Client: What chemical problem does this site pose for a binder?

Consultant: The target, a GGDEF domain-containing protein from an unclassified Pseudomonas, presents a largely helical surface where methionines and leucines lie among charged and polar groups. A binder has to cover the greasy parts while finding partners for the polar groups it buries. All structures and binding outcomes here come from computer models, not measurements.

Client: The target sequence is: MAYKDTLTGLPNRRAFMDRLGTTLTDATSAAPLFFLMLDIDDFKKVNDGFGHDVGDQVLIAVAAILREHSHGHNYARMGGEEFAVAAHVANAAQAQELARTIVAAVNSAQVCGLSLSISIGLADHQPQESLLSLMHRADQALYDAKSDGKNRYAMARQVVMVV

The starting design, a 76-residue minibinder, is: HPDVDALSDEELIELIREAKRAYKARGDHRRASRYENMLWLYERSGRNNEQTMRDIRQEYLRFLREFRRSDDDDDQ

Taking every swap as a change to the binder, is Arg44Met with Asp55Gln favourable for binding?

Consultant: Unfavourable, by prediction. Originally, Arg44 in the binder's third helix rests against target Gly21, and Asp55 in its fourth against target Ser130. The variant has no reliable modelled placement, so the cause is unclear. We keep the starting design.

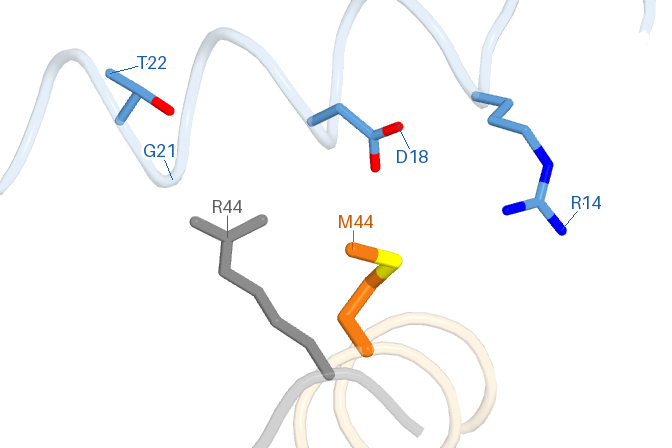
Arg44Met near target Asp18 and Gly21, with the old side chain gray, the new one orange and target residues blue. In every panel, a dashed line is a polar contact in that particular model; the text follows the consensus of the predictions, so the two can differ.

Client: Would Glu59His with Phe63Tyr, both in the fourth helix, count as affinity maturation?

Consultant: Yes, predicted affinity rises. Glu59 touched target Leu132 and hydrogen-bonded to His136. His59 keeps the Leu132 contact and bonds to the target's Ser133 backbone, while Tyr63 settles against His136, where Phe63 had no lasting contact. The two rings may cover this patch better. Both carry forward.

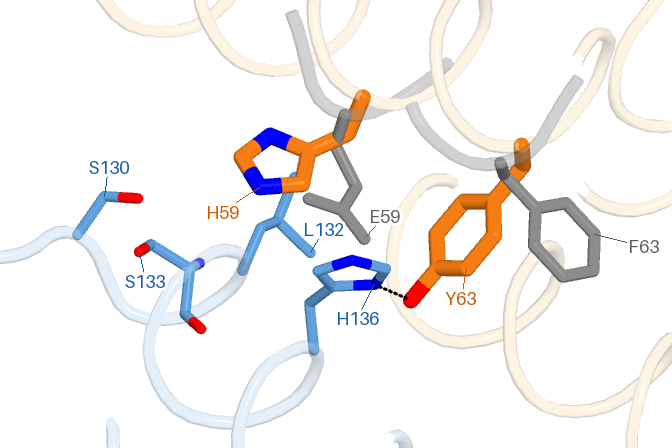
Glu59His and Phe63Tyr beside target Leu132, Ser133 and His136.

Client: What do Ser33Asn and Ser70Glu do to the affinity of that improved design?

Consultant: They raise it in the model. Asn33, in the third helix, preserves serine's hydrogen bonds to target Arg13 and Glu82 and adds one to the Gly79 backbone, plausibly because its amide reaches farther. Glu70, near the fourth helix's end, gains contact with target Tyr143. Either could contribute, and both stay.

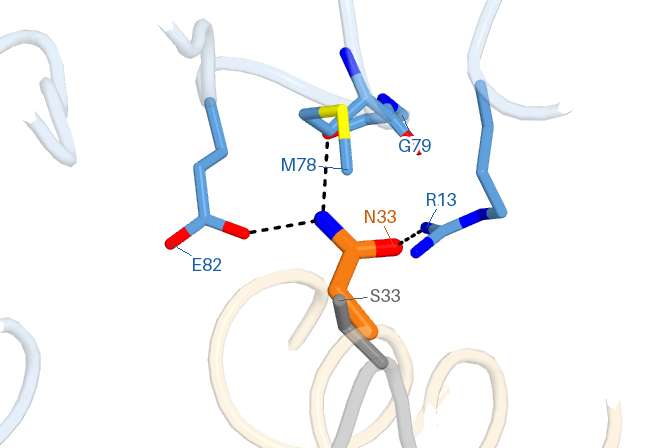
Ser33Asn among target Arg13, Gly79 and Glu82.

Client: Tell me what Arg34Glu with Asp55Trp does to affinity.

Consultant: Predicted affinity falls steeply, and no convincing complex emerges. Binder Arg34 formed salt bridges with target Glu82 and Asp139, which would probably repel a glutamate. Bulky tryptophan also replaces an aspartate that hydrogen-bonded to target Ser130. The pair is dropped.

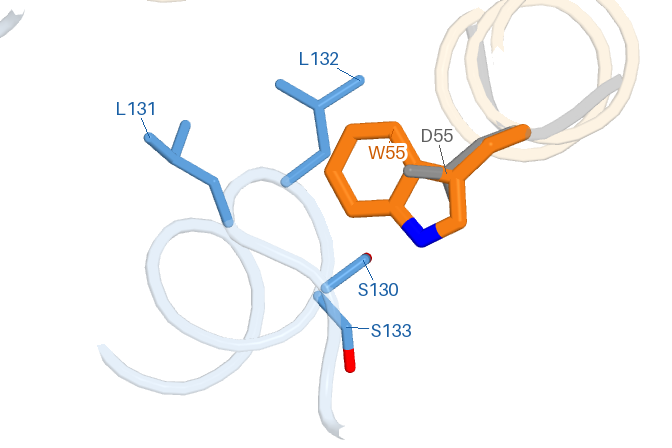
Asp55Trp laid onto the earlier design's pose, near target Ser130 and Leu132.

Client: Does Arg34Tyr with Met38Ile disrupt association?

Consultant: Yes, severely, the prediction says. Tyr34 hydrogen-bonds to target Asp139 and touches His136, but both salt bridges are gone. Ile38 meets target Leu132 just as methionine did. The lost charge seems the likelier cause, though the swaps come together. Neither is kept.

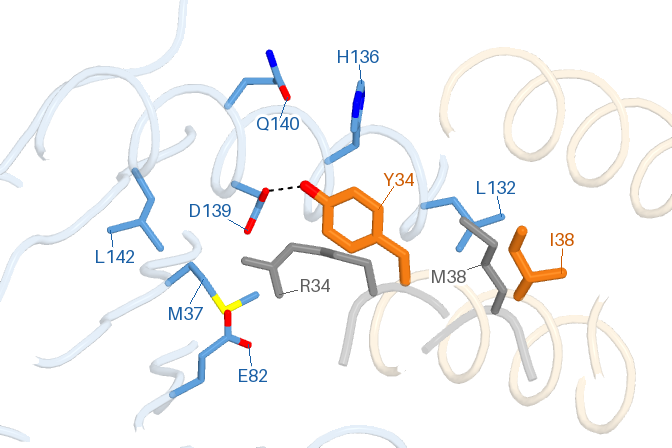
Arg34Tyr and Met38Ile with target Glu82, Leu132 and Asp139.

Client: Are Arg30Tyr, Trp40Phe, Ile56Val and Glu70Asp favourable together?

Consultant: They are computed to be strongly unfavourable. Tyr30 gives up arginine's salt bridge to target Asp139. Phe40 still touches target Met17, but loses Leu131 and lacks the donor tryptophan offered Asp18. Asp70 only grazes target Tyr143, while position 56 remains marginal. Several losses probably add up, and the set is discarded.

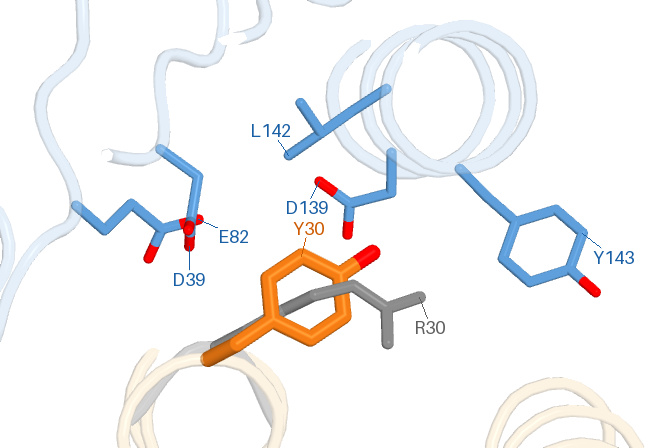
Arg30Tyr near target Asp39, Glu82, Asp139 and Leu142.

Client: Would Arg30Asn, Asp55Val, Tyr63Leu and Glu70Phe mature affinity?

Consultant: No, predicted affinity erodes badly. The original residues engaged target Asp139, Ser130, His136 and Tyr143, respectively. With all four replaced, the binder finds no dependable position, so blame cannot be apportioned. The best design so far stands.

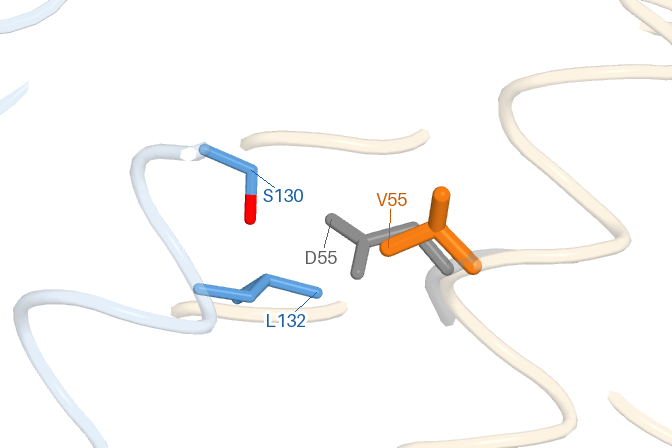
Asp55Val superimposed on the earlier design's pose, beside target Ser130 and Leu132.

Client: What do Glu66Met and Glu70Asp do to affinity?

Consultant: They lower it in the model. Glu66, in the fourth helix, hydrogen-bonded to target His136; Met66 lies against Asp139 and Gln140 instead. Asp70 still touches target Tyr143. The His136 bond may be worth more than relief from Glu66's repulsion by Asp139. Both glutamates remain.

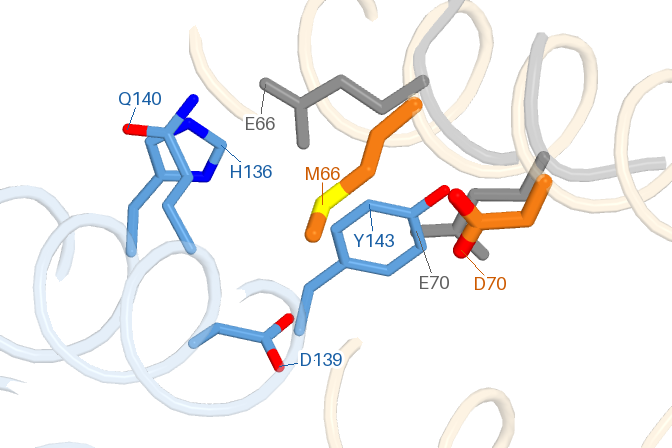
Glu66Met and Glu70Asp alongside target His136, Asp139, Gln140 and Tyr143.

Client: Tell me how Asn33Lys with Glu66Gln affects affinity.

Consultant: A large drop is predicted. Lys33 leans on target Arg13 but loses asparagine's hydrogen bonds to Arg13, Glu82 and Gly79, and brings positive charge beside an arginine. Gln66 bonds to target His136 and Asp139, so the visible damage is mainly at position 33. Neither swap survives.

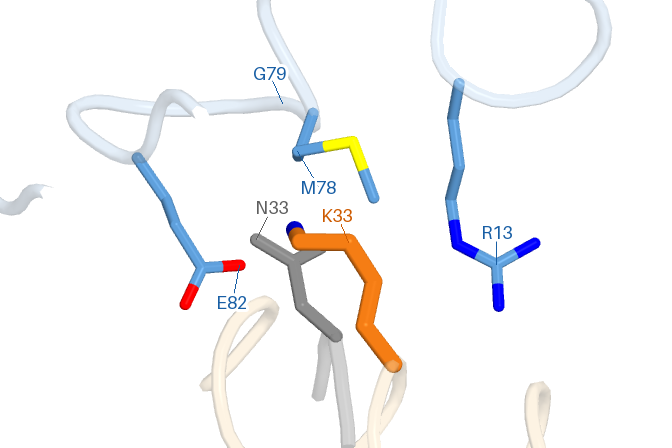
Asn33Lys facing target Arg13, Gly79 and Glu82.

Client: Does Trp40Tyr with Arg62Leu disrupt association?

Consultant: No, modelled association improves. Tyr40, in the third helix, keeps contact with target Met17 and hydrogen-bonds to both the side chain and backbone of Asp18, a job that suits a hydroxyl. It leaves target Leu131, which binder Leu41 now touches. Leu62 rests on target His136, which arginine only brushed. Both join the best design so far.

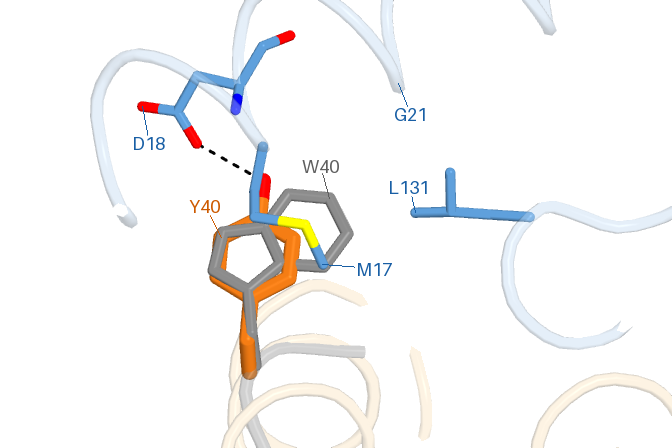
Trp40Tyr near target Met17, Asp18 and Leu131.

Client: Is Asn33Ser with Glu70Gly favourable?

Consultant: Unfavourable, according to the prediction. Ser33 still bonds to target Arg13 and Glu82 but misses the Gly79 backbone. Gly70 abandons target Tyr143, and glycine tends to loosen helices. This largely undoes the third round, again without separating the positions, so Asn33 and Glu70 stay.

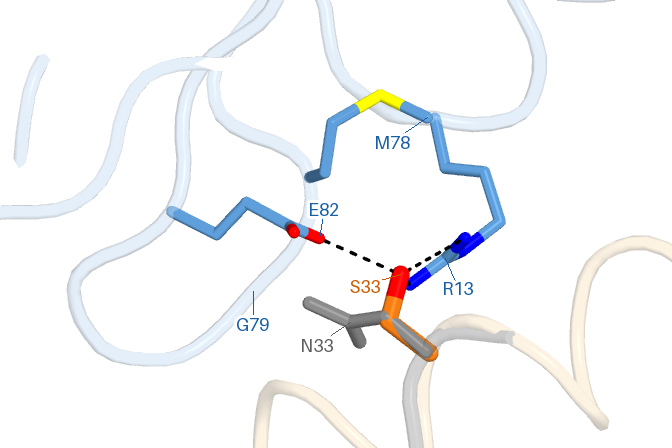
Asn33Ser with target Arg13, Gly79 and Glu82.

Client: Would Asn48Asp with Arg54Ala be affinity-maturing?

Consultant: No, predicted affinity stays about flat. Binder position 48 is in a loop and 54 in the fourth helix, and neither holds a target contact before or after. A salt bridge appears between binder Arg44 and target Asp18, without evident benefit. Nothing is adopted.

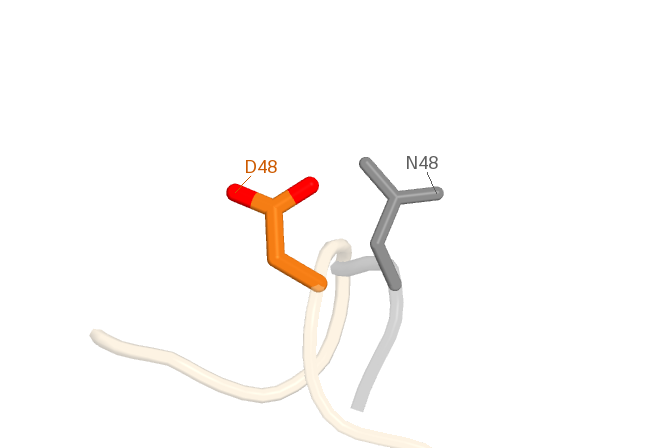
Asn48Asp, with no target residue close enough to draw.

Client: What does Arg44Lys with Arg54Ala do to affinity?

Consultant: Nothing meaningful in the model. Lys44 trades arginine's contact with target Gly21 for a salt bridge to Asp18, and Ala54 stays clear of the target. Arginine can form that bridge too, which may explain the tie. The best design so far is unchanged.

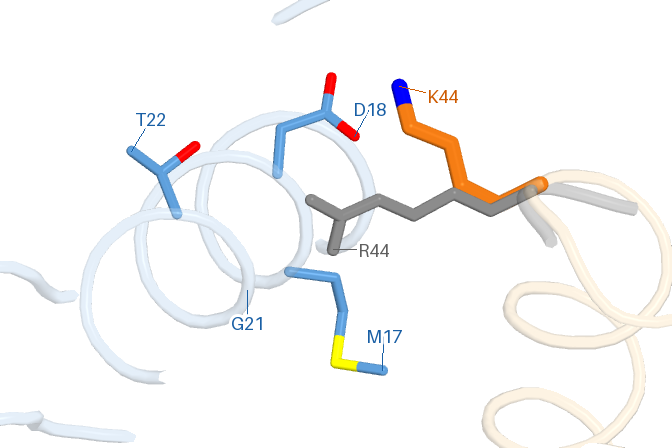
Arg44Lys near target Asp18 and Gly21.

Client: Tell me what Asn37Ala, Leu41Val, Arg44Lys and Asp73Ala do to affinity.

Consultant: Together they raise predicted affinity. Ala37 keeps target Met135 but gives up Met17 and a hydrogen bond to Arg13. Val41 keeps target Leu132 but releases Leu131. Lys44 pairs with target Asp18, and Ala73 sheds a faint touch on Tyr143. Smaller side chains may let the third helix seat better, since binder Tyr40 gains a bond to the target's Met17 backbone, but the contacts don't fully explain the gain. All four carry forward.

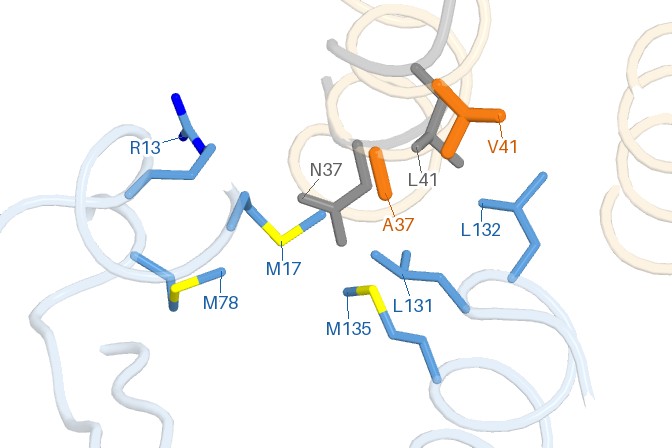
Asn37Ala and Leu41Val facing target Arg13, Met17, Leu131, Leu132 and Met135.

Client: Do Asp55Met, Glu66Gln, Phe67Met and Glu70Val disrupt association?

Consultant: Yes, heavily, by prediction. Met55 loses the hydrogen bond to target Ser130. Gln66 keeps its bond to target His136 but exchanges Gln140 for Asp139, Met67 loses a slight touch on Asp139, and Val70 still meets Tyr143. Binder His59 and Tyr63 both come off His136, suggesting that the fourth helix sits less well. None is retained.

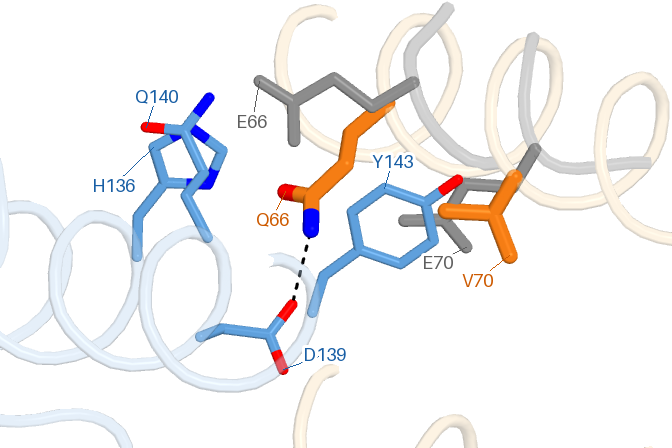
Glu66Gln and Glu70Val beside target His136, Asp139, Gln140 and Tyr143.

Client: Are Arg34Ala, Ala37Met, Arg68Ala and Glu70Arg favourable as a set?

Consultant: They are predicted to be unfavourable. Ala34 forfeits the salt bridges to target Glu82 and Asp139, and binder Glu66 loses target His136. Arg70 forms its own bridge to Asp139, and the binder's new Met37 reaches target Met17 as well as Met135, perhaps cushioning the loss. Position 68 touches nothing steadily either way. The set is left out.

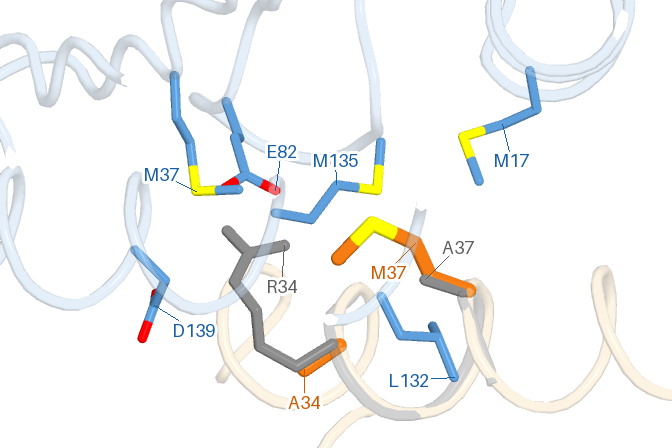
Ala37Met and Arg34Ala among target Met17, Glu82, Met135 and Asp139.

Client: Would Arg34Phe, Asp55Gly, Ile56Phe and Glu66Gln mature affinity?

Consultant: No, computed affinity drops sharply. Phe34 lies against target Met135, His136 and Asp139 but cannot pair with the acids. Gly55 loses target Ser130, and Gln66 holds Gln140 while releasing His136. Phe56 makes fuller contact with target Leu132, yet added greasy contact apparently cannot repay the polar losses. These swaps are dropped too.

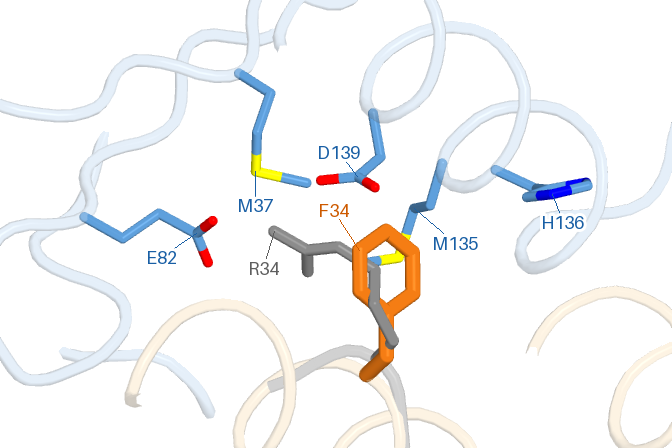
Arg34Phe near target Glu82, Met135, His136 and Asp139.

Client: Which design comes out best overall?

Consultant: The one from round fourteen, predicted to bind far better than the start, with a confidently modelled interface. It carries Ser33Asn, Asn37Ala, Trp40Tyr, Leu41Val, Arg44Lys, Glu59His, Arg62Leu, Phe63Tyr, Ser70Glu and Asp73Ala.

Its sequence is: HPDVDALSDEELIELIREAKRAYKARGDHRRANRYEAMLYVYEKSGRNNEQTMRDIRQHYLLYLREFRREDDADDQ

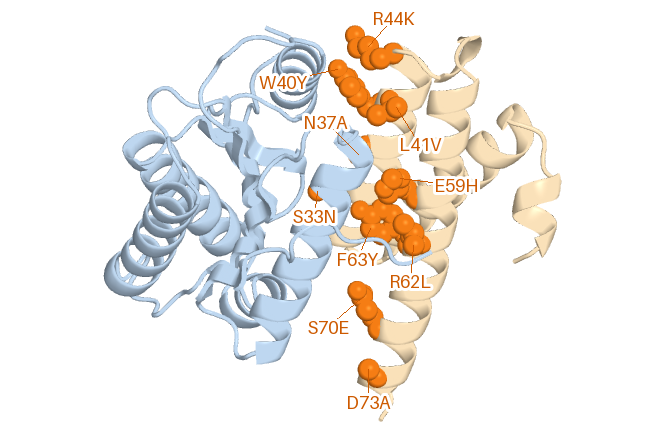
The final complex, with the target pale blue, the binder pale orange and side chains that differ from the start as orange spheres.

Client: So what does this target want from a binder?

Consultant: On the binder's third helix, the predictions favour arginines at 30 and 34 facing target Asp139, with Arg34 also reaching Glu82. They favour asparagine at 33, linking target Arg13, Gly79 and Glu82, and tyrosine at 40 with a positive residue at 44 beside target Asp18. Nonpolar Ala37, Met38 and Val41 cover target Met135 and Leu132.

On the fourth helix, they favour Asp55 bonding to target Ser130, and His59, Tyr63 and Glu66 gathered around target His136. Glu70 lies against target Tyr143.

They argue against removing the positive charge at 30 or 34, putting lysine at 33, or replacing Asp55, Glu66 or Glu70, even though those glutamates sit near target Asp139. Every round combined swaps, so these preferences are inferences. The recurring warning is to avoid trading a well-placed salt bridge or hydrogen bond for hydrophobic bulk.